# Shaping a minibinder against a PIN family toxin

The target is the PIN family toxin of an Omnitrophica bacterium toxin-antitoxin system, or possibly one domain of it: MKIILDTNVLVSGIFFRSGPPGKIVIAFIEDKIELIITPNILTEYIDVIKRLQHNFPDVNIDQFLNKLLRYSNIHIPNELPFPICRDPKDDKFIACAITSKTKIIVSGDKDLIDISGYHRIEVLKPTQFVSRYLN

The starting design is a helical minibinder of 63 residues: SEEERRRRTRRLAARLMRITRLLRREEGKEKADEFLSFFVIFLPDASDEDMAELSEFGKEAFQ

Co-folded model of the target and the binder:
């Protein structure tokens, strides 16, 4: 199944292995889900991972990074006709969903949750996604 | 097998270069270089051919 992950959900799952974000990252590593990304989502992921890695030296992220490199699905986004989210930095996830025809974004971010339904895109909190699709 | 390992490494190197090229176009040189340096460490069994391909990619990226 194809999904888009908010950066905070991804890094929470990588560095804080418990809870719903951790289950989602494990599902990606186990090939149960396919991560859909764009260039600017990927660079945001790497930027945040590099910053946080220094704070969690005992967490081995190599398995996730290898999977990300080998198995993430990269789309070049079409420009949105106008800003959608209250925080324009979040529009990249909407652009990704539209371009890739991916219907599920997983995020705890209120600005993304508030746009749920736009172009039939469903924005789910991590707990909702895990409860509905991984249990 | 050794041949399958080399094949996987070549595929990974090619994918790394393709993504780096996309990032250079879409996000700029600095972001692409950061990605490349961050992920190149996952090519520890790269053959001379794989390293030559990466070197050639670098030349193309600066043309």
């Amino acid at each position: 199944m194809k999904i888009i992950l908010d950066t905070n959900v991804l890094v929470s799952g990588i560095f804080f292995r418990s809870g719903p974000p951790g289950k989602i990252v494990i599902a990606f590593i186990e090939d149960k889900i396919e991560l859909i990304i764009t260039p600017n989502i990927l660079t945001e992921y790497i930027d945040v991972i590099k910053r946080l890695q220094h704070n969690f030296p005992d967490v081995n992220i190599d398995q996730f990074l290898n999977k990300l490199l080998r198995y993430s699905n990269i789309h070049i986004p079409n420009e949105l006709p106008f800003p959608i989210c209250r925080d324009p930095k979040d529009d990249k996830f909407i652009a990704c969903a539209i371009t890739s025809k991916t219907k599920i974004i997983v995020s705890g971010d209120k600005d993304l949750i508030d746009i749920s339904g736009y172009h039939r895109i469903e924005v789910l909190k991590p707990t909702q996604f895990v409860s509905r699709y991984l249990n | 097998s050794e041949e399958e390992r080399r094949r996987r490494t070549r595929r990974l190197a090619a994918r790394l270069m393709r993504i780096t090229r996309l990032l250079r176009r879409e996000e700029g040189k600095e972001k692409a270089d950061e990605f490349l340096s961050f992920f190149v460490i996952f090519l520890p069994d790269a053959s001379d051919e794989d390293m030559a391909e990466l070197s050639e990619f670098g030349k193309e990226a600066f043309q």

The site is mostly helical. The target's Leu42, Ile46, Ile49, Leu65 and Leu69 form a hydrophobic patch under the binder's second helix, while the binder's first helix runs from target Arg70 past Ile74 and Ile76 to Pro39 and Thr43. All structures and effects described here come from computation, not experiment. Each round alters the baseline, the best design so far, and changes always refer to binder residues.

## The hydrophobic patch and its surroundings

What happens with Arg25Lys and Phe42Pro, given that Arg25 only grazes target Ile76 while Phe42 rests against target Asp62 and Leu65? The pair is predicted to impair binding. No reliable bound arrangement emerges, but proline removes the ring and tends to disrupt helices, making it the likelier cause.

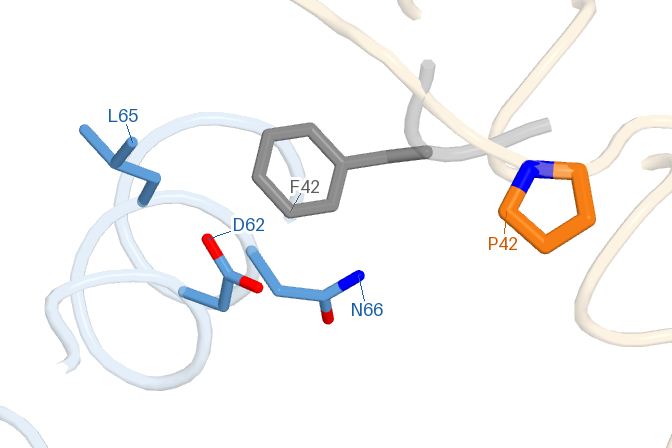
Phe42Pro, overlaid on the earlier design's pose, with the old side chain gray, the new one orange and target Asp62, Leu65 and Asn66 blue. These views use one predicted model apiece and draw its polar contacts as dashes; the discussion ignores those that don't recur across predictions.

How do Leu16Val and Phe35Tyr fare, where Leu16 touches target Leu69 and Phe35 lies on target Leu42 and Ile46? The result is a predicted loss, with the binder's placement uncertain. Valine is shorter and less suited to a helix, and tyrosine brings a hydroxyl to a greasy surface, so either could be responsible.

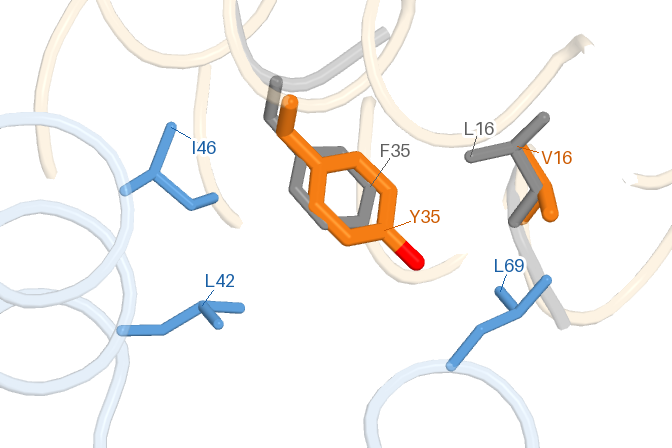
Phe35Tyr and Leu16Val beside target Leu42, Ile46 and Leu69.

What about Ile41Leu and Ala61Val, at positions with no lasting target contact? Together they are predicted to improve binding, and both enter the baseline. Neither new residue engages the target, although binder Phe42 now reaches target Ile61. The binder's helices may settle differently, but the contributions of the two changes cannot be separated.

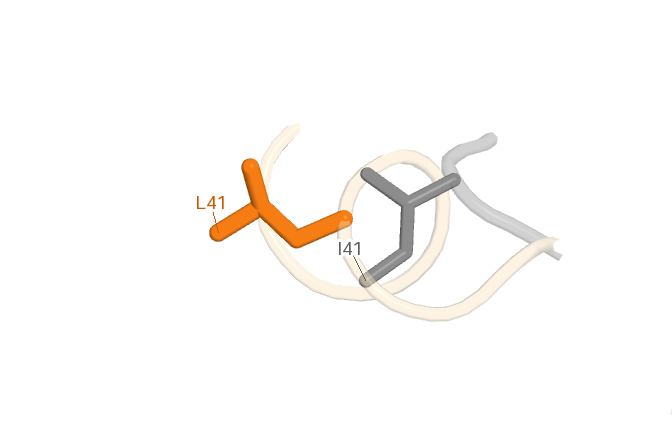
Ile41Leu, with no target residue near enough to draw.

Binder Phe38 covers target Ile46, Ile49, Lys50 and Leu65, and binder Phe39 meets target Ile46, Leu65 and Leu69. What follows from Phe38Met with Phe39Glu? The predicted effect is strongly negative, and no dependable complex forms in the model. Burying glutamate's charge among hydrocarbons is probably costly, and losing the ring at 38 may add to that.

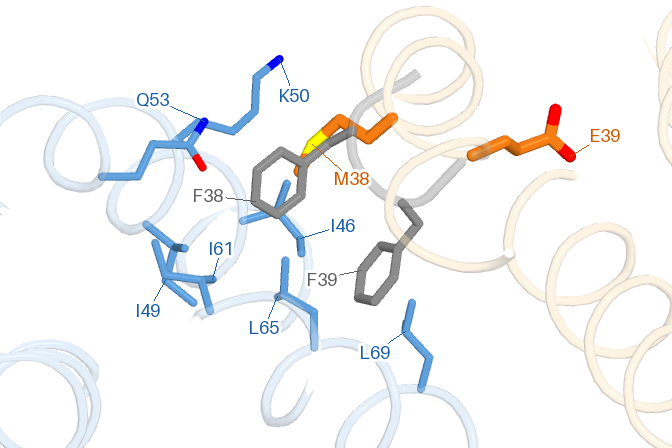
Phe38Met and Phe39Glu among target residues including Ile46, Ile49, Leu65 and Leu69.

How does the design respond to Arg8Glu and Phe42Gly, when Arg8 brushes target Arg70 and Phe42 sits on target Ile61, Asp62 and Leu65? A large loss is predicted, without a settled pose. Glycine offers no side chain for packing and loosens helices, which makes it the main suspect.

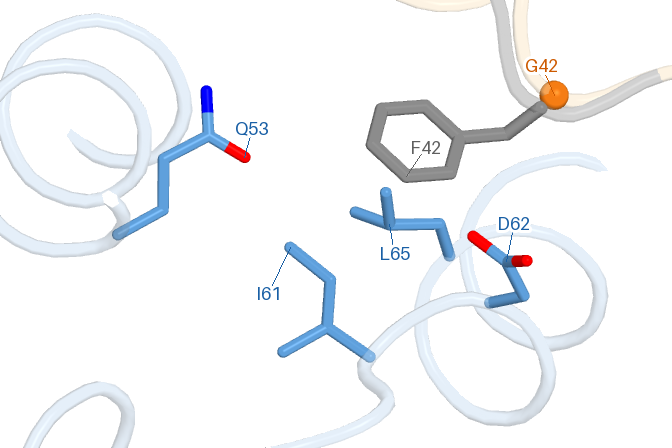
Phe42Gly near target Gln53, Ile61, Asp62 and Leu65.

And if Phe42Gly, at that same contact, comes with Lys59Arg, where the lysine has no regular target partner? This too is predicted to diminish binding sharply, leaving the placement unresolved. A similar result with a different companion points toward the glycine.

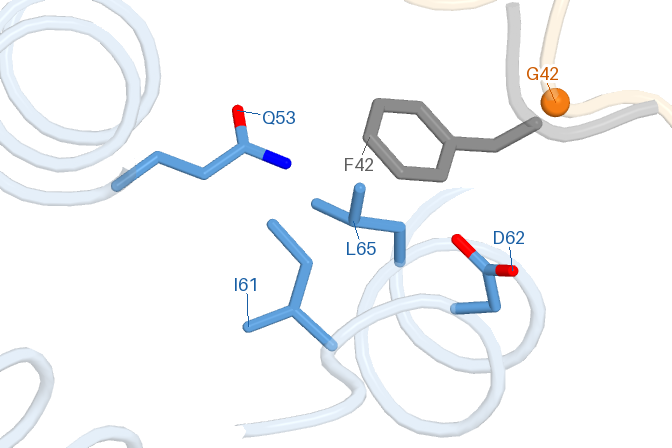
Phe42Gly facing target Gln53, Ile61, Asp62 and Leu65.

## Around target Pro39, Thr43 and Ile46

Binder Leu23 nestles against target Pro39, Leu42 and Thr43. What does Leu23Thr do alongside Arg8Glu, at the fringe by target Arg70? The pair is predicted to impair binding severely. There is no trustworthy pose to inspect, but the smaller, more polar threonine may leave leucine's niche unfilled.

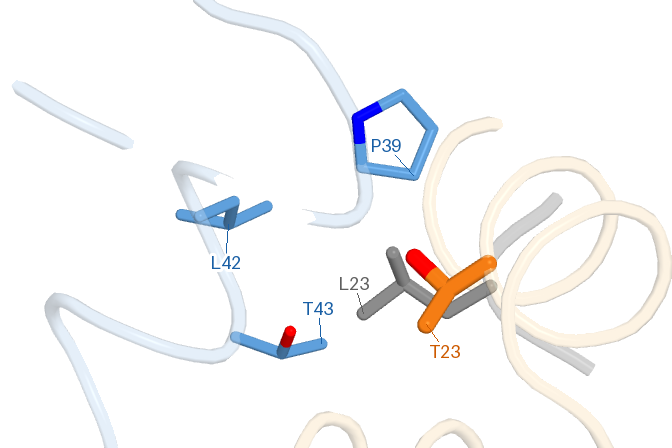
Leu23Thr with target Pro39, Leu42 and Thr43.

What does Phe35Thr do alone, replacing a ring that in this baseline leans on target Leu42? Predicted binding is essentially unchanged, and the baseline keeps phenylalanine. Threonine only skims target Thr43 and Ile46, and binder Arg15 loses its hydrogen bond to the backbone of target Arg70. This ring appears dispensable despite its place in the interface.

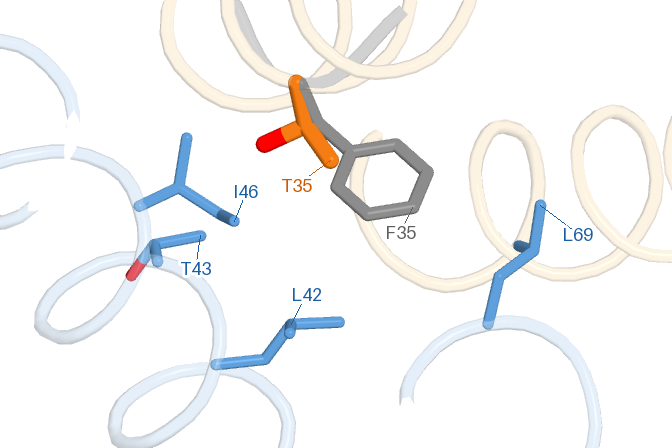
Phe35Thr amid target Leu42, Thr43, Ile46 and Leu69.

How does Phe38Val compare, at the ring spanning target Ile46, Ile49, Lys50 and Leu65? Here the predicted loss is large, and the binder finds no convincing position. Valine is hydrophobic too, so the likely problem is its short reach, perhaps compounded by its poorer fit in a helix.

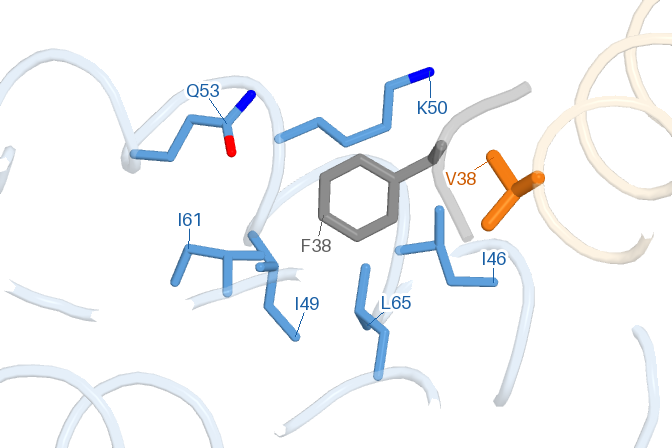
Phe38Val opposite target residues including Ile46, Ile49, Lys50 and Leu65.

Binder Glu26 lies along target Pro39 and Ile76. What comes of combining Glu26Gln with Phe42Gly, at the contact with target Ile61, Asp62 and Leu65? The predicted effect is heavily negative, with no clear docking arrangement. That fits the earlier glycine rounds and reveals little about glutamine.

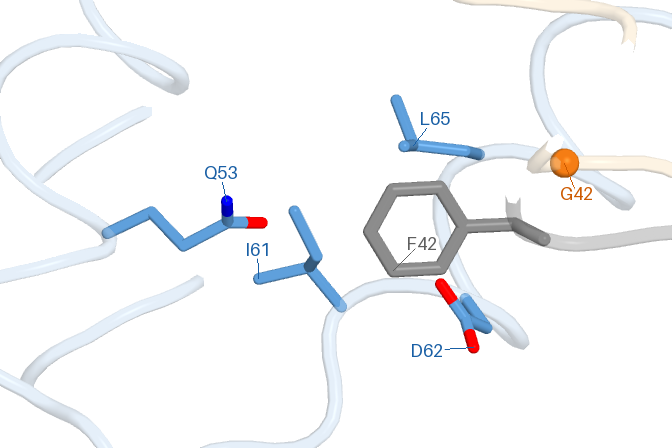
Phe42Gly alongside target Gln53, Ile61, Asp62 and Leu65.

What if Glu26Arg alone reverses the charge beside target Pro39 and Ile76? It is predicted to diminish binding greatly, and the pose becomes uncertain. Glutamate had no salt bridge to the target, so its contacts do not readily explain this. One possibility is repulsion within the binder's arginine-rich first helix.

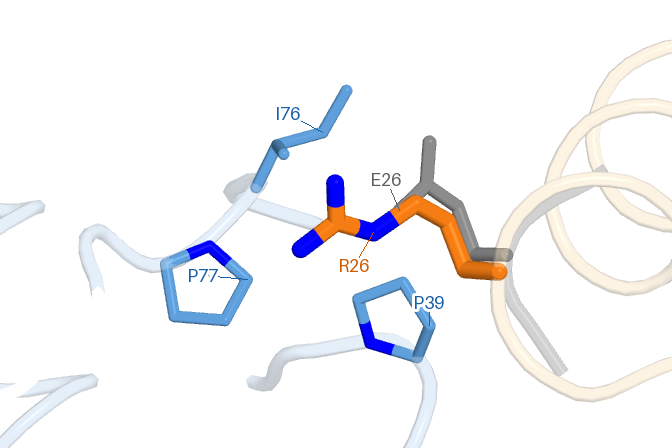
Glu26Arg next to target Pro39, Ile76 and Pro77.

What might Arg24Val do, given that this arginine makes no consistent contact with the target? It brings a predicted gain and joins the baseline. Valine also stays off the target, and binder Arg15 gives up its bond to the backbone of target Arg70. The contacts offer no explanation, though less crowding of positive charge on the helix could help.

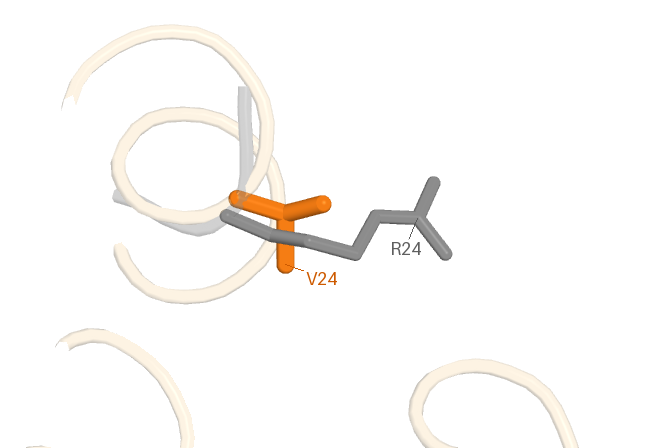
Arg24Val, with no target residue within drawing range.

## Target Leu69 and the edges of the site

Binder Arg15 hydrogen-bonds to the backbone of target Leu69 and Ser72 and presses against target Leu69 and Arg70. How does Arg15Asn fare? It is predicted to impair binding. Asparagine retains only the bond to target Leu69, suggesting that in this baseline it is too short to replace arginine's other contacts.

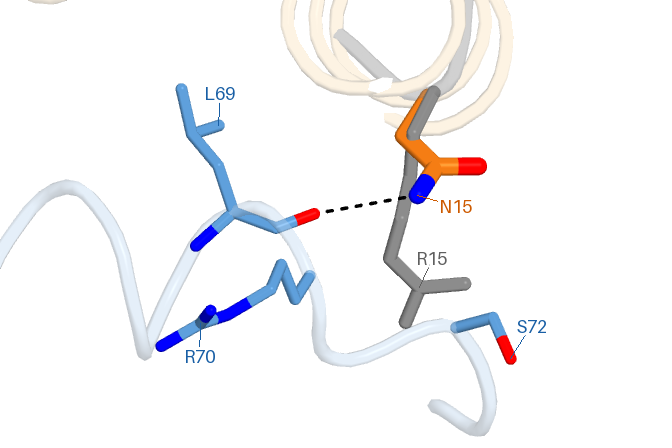
Arg15Asn by target Leu69, Arg70 and Ser72.

What results from Glu3Ala, away from the interface, with Phe39Leu, at the ring touching target Ile46, Leu65 and Leu69? The pair is predicted to boost binding, and both changes are carried forward. Leucine keeps the same partners, while alanine remains out of contact. An aliphatic side chain seems sufficient at 39, although either change could supply the gain.

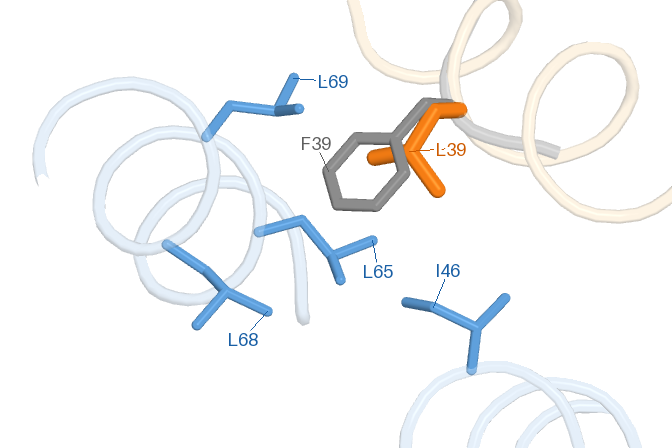
Phe39Leu against target Ile46, Leu65, Leu68 and Leu69.

Binder Leu12 now rests on target Arg70, and binder Phe42 still covers target Ile61, Asp62 and Leu65. Where do Leu12Ala and Phe42Gly lead? They produce a large predicted loss. Alanine loses steady contact, and glycine only grazes target Leu65 and Asn66. Binder Leu43 picks up target Leu69, apparently too little to replace the missing packing.

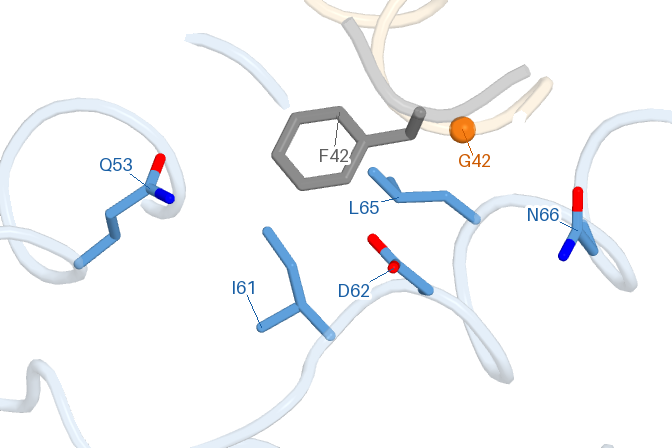
Phe42Gly with target Gln53, Ile61, Asp62, Leu65 and Asn66.

What about Leu22Ala with Phe35Thr, where Leu22 contacts target Pro39, Ile74 and Ile76, and Phe35 contacts target Leu42 and Ile46? The predicted effect is strongly negative. Alanine just skims target Pro39 and Ile76, while threonine holds on to target Ile46. Binder Leu23, Glu26 and Glu27 lose contact with target Leu42, Ile76 and Pro39 respectively, although binder Lys31 gains a salt bridge to target Asp47. Since Phe35Thr alone was neutral on an earlier baseline, the loss probably stems from Leu22Ala or the combination.

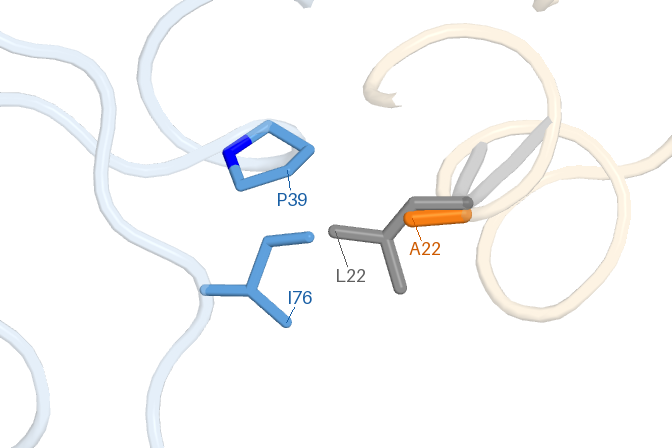
Leu22Ala near target Pro39 and Ile76, with the old binder overlaid on the new pose.

Binder Arg8 now lies against the like-charged target Arg70, while binder Arg15 hydrogen-bonds to target Leu69 and Ser72. What do Arg8Glu and Arg15Asn do together? Predicted binding stays about level, and the baseline stands. Glutamate lightly touches target Arg70, asparagine bonds only to the backbone of target Leu69, and binder Arg11 now sits near target Arg70. Removing repulsion at position 8 may offset the cost of asparagine, though the baseline has also changed since Arg15Asn was tried alone.

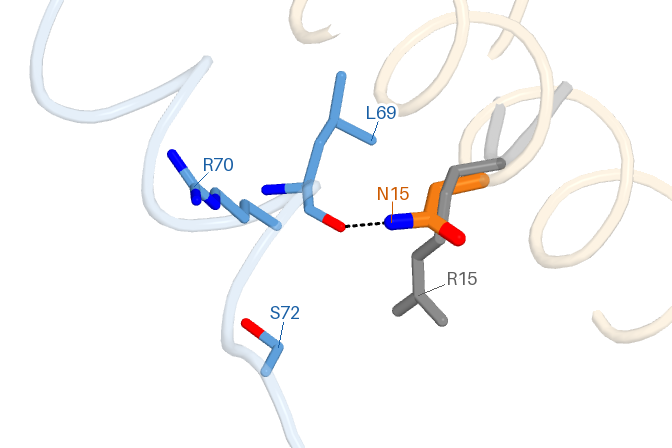
Arg15Asn beside target Leu69, Arg70 and Ser72.

How do Arg15Tyr and Leu23His fare, where Arg15 bonds to target Leu69 and Ser72, and Leu23 meets target Pro39, Leu42 and Thr43? They are predicted to impair binding greatly, and no credible pose remains. Tyrosine may be unable to reproduce arginine's hydrogen bonds, and polar histidine may fit leucine's niche poorly.

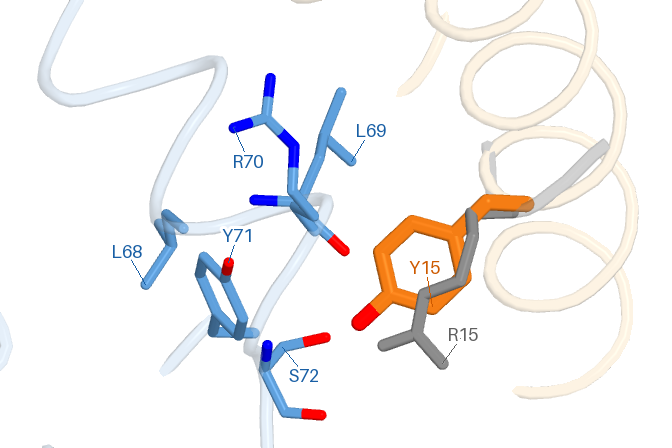
Arg15Tyr, overlaid on the earlier design's pose, near target residues including Leu69, Arg70 and Ser72.

## The whole interface

The best design carries Glu3Ala, Arg24Val, Phe39Leu, Ile41Leu and Ala61Val, and has a confidently modelled interface and a large predicted gain over the start.

Its sequence is: SEAERRRRTRRLAARLMRITRLLVREEGKEKADEFLSFLVLFLPDASDEDMAELSEFGKEVFQ

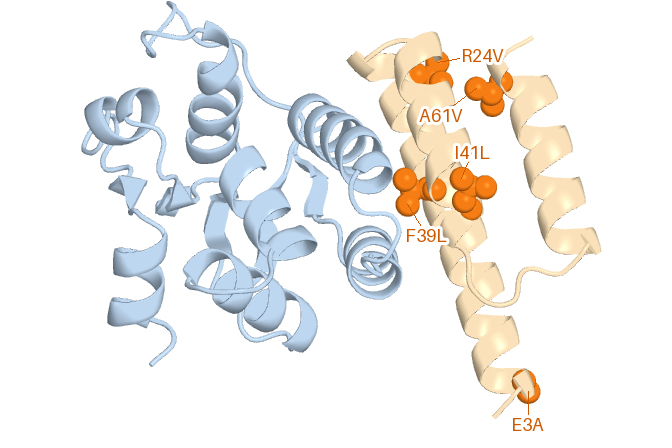
The final complex, with the target pale blue, the binder pale orange and side chains that differ from the start as orange spheres.

The predictions favor broad hydrophobic coverage of target Ile46, Ile49, Ile61, Leu65 and Leu69, supplied by phenylalanines at binder positions 38 and 42 and a nonpolar residue such as leucine at 39. Binder position 35 is less demanding, accepting threonine as a lone change. On the first helix, they favor leucines at 22 and 23 near target Pro39, glutamate over arginine at 26, and arginine at 15 to reach the backbone of target Leu69 and Ser72.

In the binder, the clearest things to avoid are valine at 38 and arginine at 26. Paired changes also argue against glycine or proline at 42, glutamate at 39, alanine at 22 and polar residues at 23. Most of the retained changes make no steady target contact, so the predictions also favor exploring positions outside the interface while preserving its main hydrophobic contacts.